# Interface mutations in a minibinder against a Sphingobium response regulator receiver protein

The target was a putative response regulator receiver protein from Sphingobium.

Target sequence: MIMESAPVSAARHQMLLLEDDPGVRRSMQLVFQGQGYDVRAFASGEALLGDARAVQAACLIADYALAGKDGISVLSSLRSAGWQGPALLVSAFATPDLERRARQAGFAEIFEKPVKLHLLMDALERARAGQQAPDTLC

Starting binder sequence: SMDPKEIREILREVDDEEFRKEVEAALSKDAKAALRALVEIIREDEEKEDLAEKVLRAIIKRYGDEAIEFIWNYAQENR

This is the structural model for those sequences.
């Protein structure tokens, strides 16, 4: 008997990436593709929110500072549309106010740029593994 | 470490002479200069963006974490 998991495994590894710098965006896409992710990369929050398949993704990594809708507004919109995946925020400045607003929107962690890859990967693994567990108990 | 001779072999498979010359010019300094050039091509040249990504992917396949960490750090630090 063969497991009927192929479509689920593709959806399980789909990542939304929101970053407006083409060099950073493509570099991140290459890195996460090498880790087994199917990366859907967007230069703007509007493009991400206009993608009908966005709500099927397993996770989100979003830059905060974007032209138009910022990363927090994008996650808030995704949550309003019913998307419940783990999300990580990246920002040039991680002030206490930004951290509070990010957590209120549902981000699992916020990182200040430049972010070390292994820290981001570890946080992503924690957020995906703990999807069913309360964050307050970490 | 990343070997310029191996990166030049990857470039030889690219069917775009102008692109090869641009990246080889950077590669004459060292492998990291070539990686920087590839990231900057992605930023500046929509027509060659996919080609630069393809070459970066091949370099990442050959060198793994060394290439990944450099590309990752360079792209973020020069944003």
């Amino acid at each position: 008997m063969i497991m009927e998991s192929a479509p689920v495994s593709a959806a399980r590894h789909q990542m939304l990436l929101l970053e407006d710098d083409p060099g950073v965006r493509r570099s991140m896409q290459l890195v996460f593709q090498g880790q087994g992710y199917d990366v859907r990369a967007f230069a703007s929050g509007e493009a991400l929110l206009g993608d009908a398949r966005a709500v099927q993704a397993a996770c989100l990594i979003a830059d905060y500072a974007l032209a138009g809708k910022d990363g927090i507004s994008v996650l808030s919109s995704l949550r309003s549309a019913g998307w419940q995946g783990p999300a990580l925020l990246v920002s040039a400045f991680a002030t206490p106010d930004l951290e509070r607003r990010a957590r209120q929107a549902g981000f699992a962690e916020i990182f200040e740029k430049p972010v070390k890859l292994h820290l981001l990967m570890d946080a992503l693994e924690r957020a995906r593994a703990g999807q069913q567990a309360p964050d307050t108990l970490c | 470490s990343m070997d310029p001779k191996e990166i030049r072999e990857i470039l030889r498979e690219v069917d775009d002479e102008e692109f090869r010359k641009e990246v080889e010019a950077a590669l004459s300094k060292d492998a990291k200069a070539a990686l920087r050039a590839l990231v900057e091509i992605i930023r500046e040249d929509e027509e060659k963006e996919d080609l630069a990504e393809k070459v970066l992917r091949a370099i990442i396949k050959r060198y793994g974490d060394e290439a990944i960490e450099f590309i990752w750090n360079y792209a973020q630090e020069n944003r």

All structures and outcomes were computed, and none was measured experimentally.

## 1. R57Q+Q76G+R79L

In the starting binder, the initial reference, R57 (helix 4) lay against target L30 and hydrogen-bonded to target Q33. Q76 (helix 5) touched target P114 and hydrogen-bonded to the target's V115 backbone, while the terminal R79 formed salt bridges with target E19 and D20 and touched target V24. Following R57Q+Q76G+R79L, the target was predicted to be bound far worse than by the reference. The mutant could not be placed reliably, and the simultaneous polar losses may have been responsible.

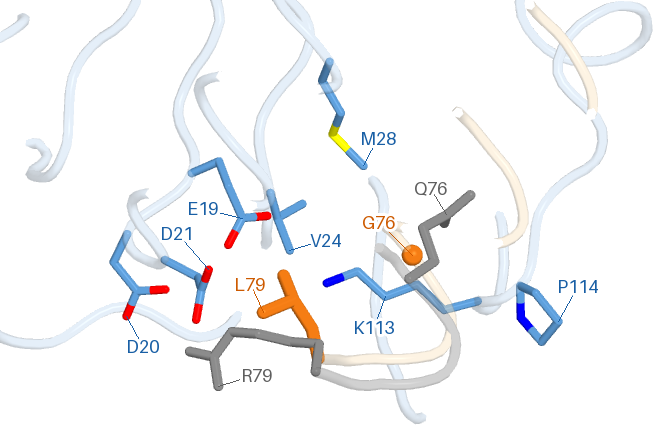
R79L and Q76G near target E19, D20, V24 and P114, with old side chains in gray, new ones in orange and target residues in blue. In every panel, a dashed line is a polar contact in that particular model; the description keeps to bonds found in a majority of the models.

## 2. E53K+I71R

Binder E53 (helix 4) paired with target R26 and touched target L30, and binder I71 (helix 5) rested on target S27. For the binder carrying E53K+I71R, predicted association was strongly disfavored relative to the reference. No dependable complex emerged. Added positive charge near target R26 was a plausible cause.

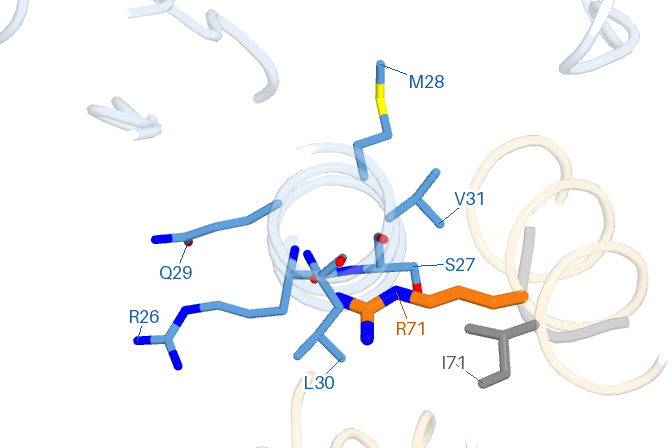
I71R, overlaid on the earlier design's pose, near target R26, S27 and L30.

## 3. D50A+I71Y

Binder D50 (helix 4) formed another salt bridge with target R26, and I71 contacted target S27. Following D50A+I71Y, computed binding was essentially unaltered, and the reference was kept. Y71 reached target S27 and L30, whereas A50 made no lasting contact. Packing was also lost between binder E49 and target R26 and between binder L56 and target L30. The ring's added reach may have offset these losses.

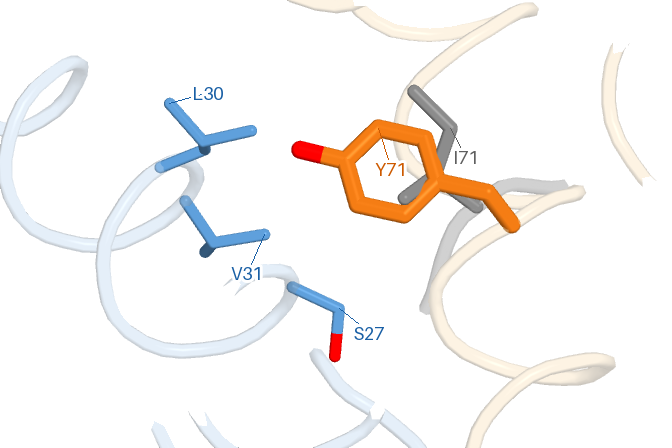
I71Y beside target S27, L30 and V31.

## 4. I42V+R57A+I71L

Binder I42 (helix 3) lay against target P22 and R26, R57 engaged target L30 and Q33, and I71 met target S27. Following I42V+R57A+I71L, the target was predicted to be bound worse than by the reference. V42 retained only target R26, A57 merely grazed target L30, and L71 stayed on target S27. Binder E53 replaced E49 in packing against target R26. The shorter side chains probably cost both surface coverage and the hydrogen bond to target Q33.

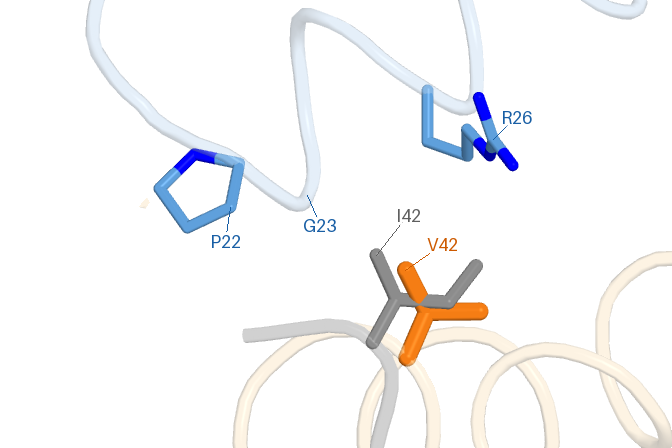
I42V beside target P22, G23 and R26.

## 5. I42V+I71V

This mutant trimmed a carbon each from binder I42, which touched target P22 and R26, and I71, which touched target S27. For the binder carrying I42V+I71V, modelled association was disfavored relative to the reference. Its placement was uncertain. Valine may have been too short at one or both sites.

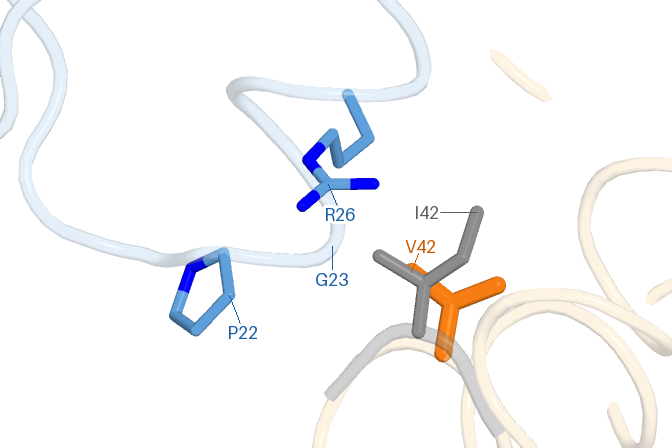
I42V near target P22, G23 and R26.

## 6. R57H+W72F

Binder R57 contacted target L30 and Q33. W72 (helix 5) sat against a hydrophobic patch of target M28, V31, F32, L117 and L120 and hydrogen-bonded to the target's V115 backbone. Following R57H+W72F, predicted binding was reduced, and no trustworthy pose was obtained. Phenylalanine lacks the size and ring NH of tryptophan, and histidine lacks the reach of arginine, so either could have contributed.

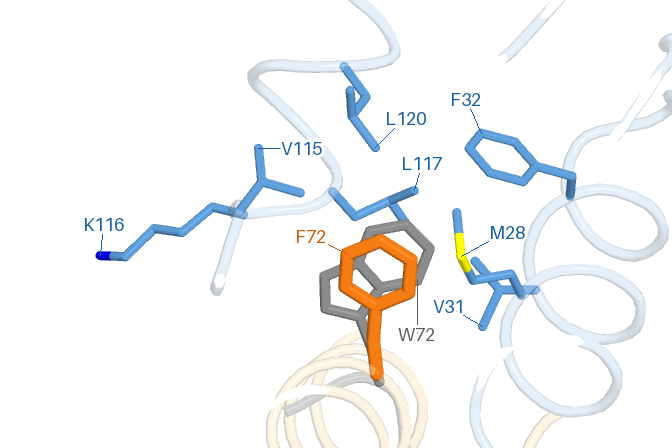
W72F among target M28, V31, F32, V115, L117 and L120.

## 7. I42W+R79K

Binder I42 adjoined target P22 and R26, while R79 engaged target E19, D20 and V24. Following I42W+R79K, the target was expected to be bound far worse than by the reference. The binding mode was unresolved. Because lysine preserved the charge, crowding by tryptophan seemed the likelier cause, although neither mutation was isolated.

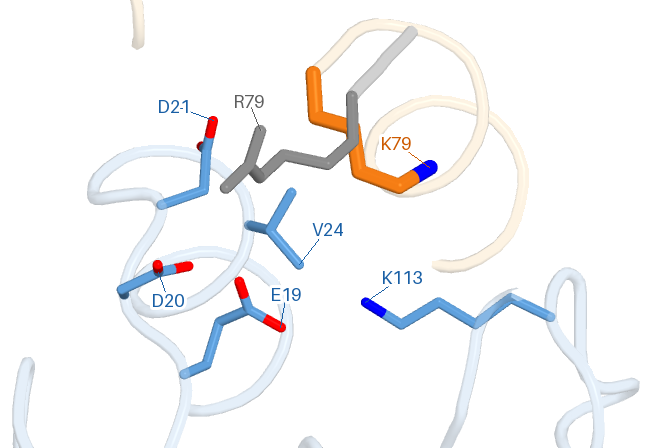
R79K near target E19, D20, D21 and V24.

## 8. W72M+A75L+Q76E

In binder helix 5, W72 covered the target's hydrophobic patch, A75 touched target V24, and Q76 met target P114 and the V115 backbone. For the binder carrying W72M+A75L+Q76E, computed association was strongly disfavored relative to the reference. The model gave no reliable arrangement. Neither methionine nor glutamate can donate a side-chain hydrogen bond as its predecessor could, and leucine may have crowded target V24.

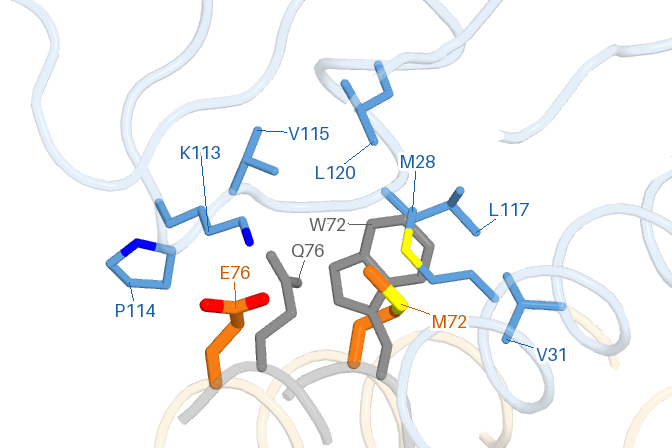
W72M and Q76E near target M28, V31, P114, V115 and L117.

## 9. I71N+A75L

Binder I71 and A75, a helical turn apart, rested on target S27 and V24, respectively. Following I71N+A75L, predicted binding was greatly reduced, and the complex was poorly defined. Asparagine offered less nonpolar surface, while leucine may have been too large for the space that alanine occupied.

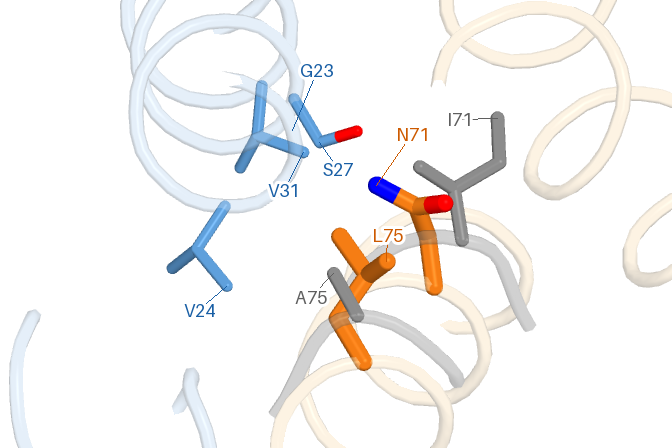
A75L and I71N near target G23, V24, S27 and V31.

## 10. I60D+R79L

Binder I60 (helix 4) lay on target L30, and R79 contacted target E19, D20 and V24. Following I60D+R79L, the target was predicted to be bound worse than by the reference. The new contacts could not be assigned with confidence. A carboxylate pressed against leucine would shed water without gaining a partner, which may explain part of the decline.

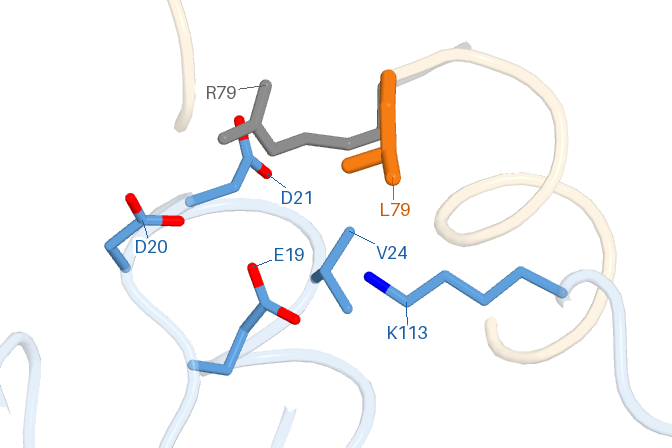
R79L near target E19, D20, D21 and V24.

## 11. R43N+I68W+A75N

Binder R43 (helix 3) paired with target D21 and touched target G23. In helix 5, I68 met target V31 and A75 met target V24. For the binder carrying R43N+I68W+A75N, modelled association was strongly disfavored relative to the reference. No convincing pose was found. The mutations removed a charge partner and enlarged both helix 5 side chains, possibly holding that helix away from the target.

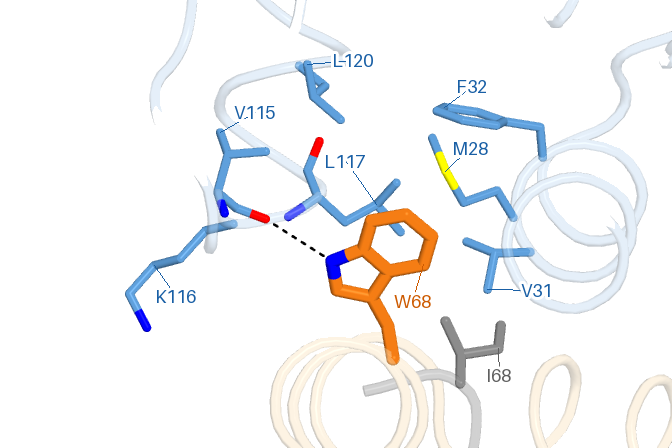
I68W near target M28, V31, F32 and L117.

## 12. A25K+E53I+R79S

Binder A25 (helix 2) had no persistent target contact, E53 engaged target R26 and L30, and R79 engaged target E19, D20 and V24. Following A25K+E53I+R79S, predicted binding was greatly enhanced, and this mutant became the reference.

K25 stayed clear of the target, I53 lay against target R26 and L30, and S79 touched target D21. Binder E49 kept its salt bridge to target R26 but lost its packing there. Isoleucine may have suited the leucine and the aliphatic stem of the arginine, although no mutation was tested alone. The salt bridges of binder E53 and R79 were evidently dispensable in this combination.

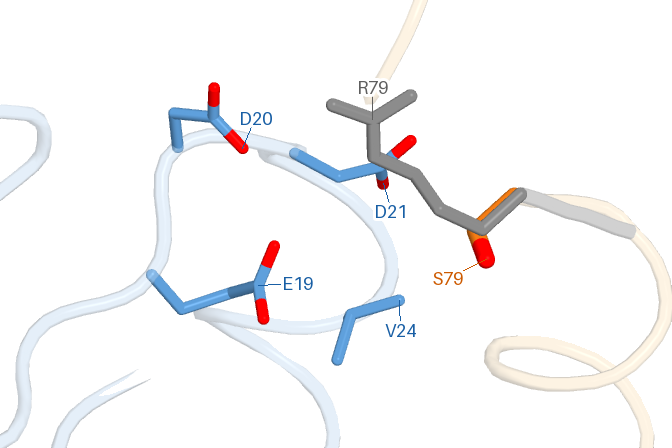
R79S beside target E19, D20, D21 and V24.

## 13. E49P+S79H

Binder E49 (helix 4) paired with target R26, and S79 touched target D21. Following E49P+S79H, the target was predicted to be bound worse than by the new reference. P49 lay against target R26, H79 reached target D21 and V24, and binder I42 gained a backbone hydrogen bond with target R26. However, binder I42, I53 and A75 lost contact with target P22, R26 and V24, respectively. Proline may have distorted the helix, or histidine may have displaced binder A75.

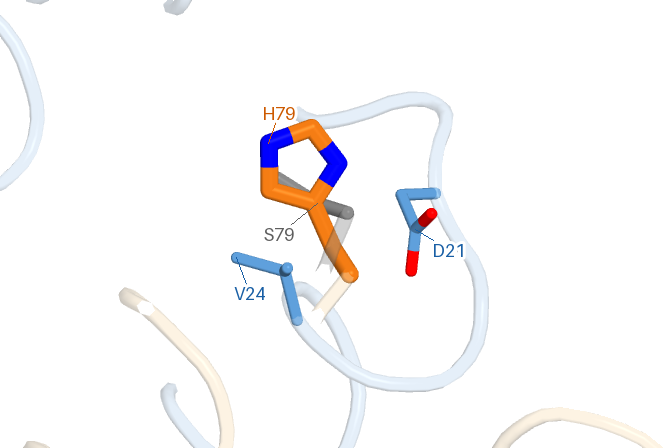
S79H beside target D21 and V24.

## 14. R43L+L56Y

Binder R43 contacted target D21 and G23, and L56 (helix 4) rested on target L30. For the binder carrying R43L+L56Y, computed association was strongly disfavored relative to the reference. Its orientation remained doubtful. Leucine could not pair with the aspartate, and tyrosine may have overfilled the space beside target L30.

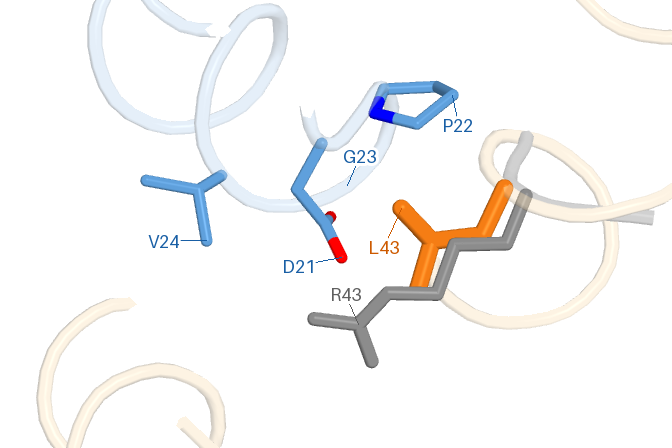
R43L, overlaid on the earlier design's pose, near target D21, P22, G23 and V24.

## 15. I68A+Q76M

Binder I68 lay on target V31, while Q76 touched target P114 and hydrogen-bonded to the target's V115 backbone. Following I68A+Q76M, predicted binding was enhanced, and both mutations entered the reference. A68 only brushed target V31. M76 gave up the hydrogen bond but spread across target V24, M28, K113, P114 and V115. This flexible, nonpolar side chain probably suited the site better than glutamine, glycine or glutamate, though the smaller A68 may also have helped.

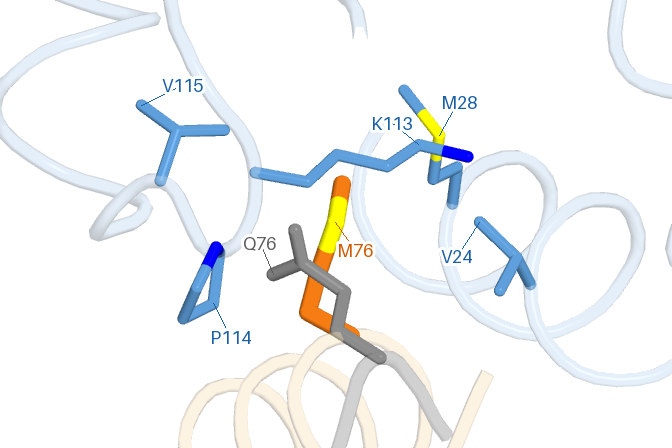
Q76M among target V24, M28, K113, P114 and V115.

## 16. I42L+E49V

Binder I42 touched target P22 and R26, and E49 formed a salt bridge with target R26. Following I42L+E49V, the target was predicted to be bound better than by the reference, and both mutations were retained. L42 and V49 lay against target R26, which also gained a hydrogen bond with the L42 backbone and a salt bridge with binder E46. Contacts were lost from binder position 42 to target P22, from I53 to target R26 and from A75 to target V24. The gain may have come from enclosing the arginine's stem while another glutamate balanced its charge.

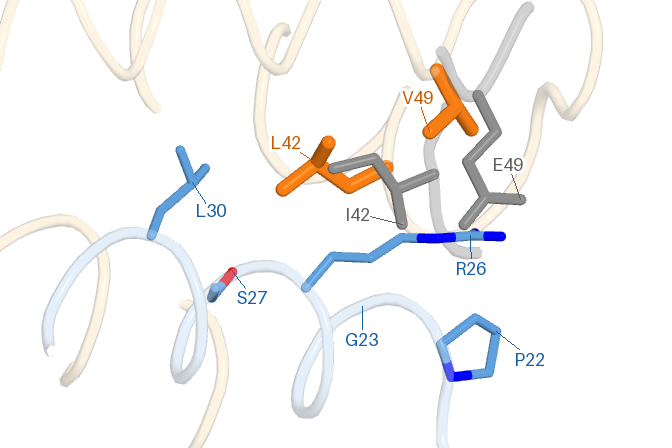
I42L and E49V near target P22, G23, R26, S27 and L30.

## Final design and interface preferences

The best design overall carried A25K+I42L+E49V+E53I+I68A+Q76M+R79S. It was predicted to bind far better than the starting binder, with a confidently modelled interface.

Final binder sequence: SMDPKEIREILREVDDEEFRKEVEKALSKDAKAALRALVEILREDEEKVDLAIKVLRAIIKRYGDEAAEFIWNYAMENS

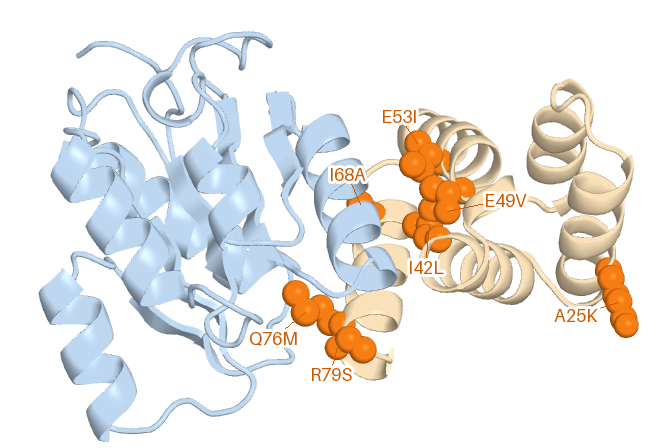
The final complex, with the target in pale blue, the binder in pale orange and side chains that differ from the start as orange spheres.

The predictions favored nonpolar coverage supported by a few polar contacts, although every mutant combined mutations and single-position preferences remained inferences. Binder W72 covered the target patch of M28, V31, F32, L117 and L120 and hydrogen-bonded to its V115 backbone. Beside it, a flexible methionine at binder position 76 suited target V24, M28 and V115, while binder E77 touched target P114 and paired with target K116.

Around target R26, the models favored aliphatic side chains at binder positions 42 and 49, with an acidic partner at 46. Target L30 was covered by binder L56, I60 and R57, the last also hydrogen-bonding to target Q33. Binder R43 lay on target G23, I71 on target S27 and a small A68 on target V31. Isoleucine at binder position 53 and serine at 79 accompanied the largest predicted gain, though neither kept a steady contact in the final model.

The predictions argued against mutants that replaced binder W72, R43 or R57, enlarged A75, or shortened I42 to valine. Also disfavored were those with bulky rings at binder positions 42, 56 or 68, proline at 49, lysine at 53, aspartate at 60, or arginine or asparagine at 71.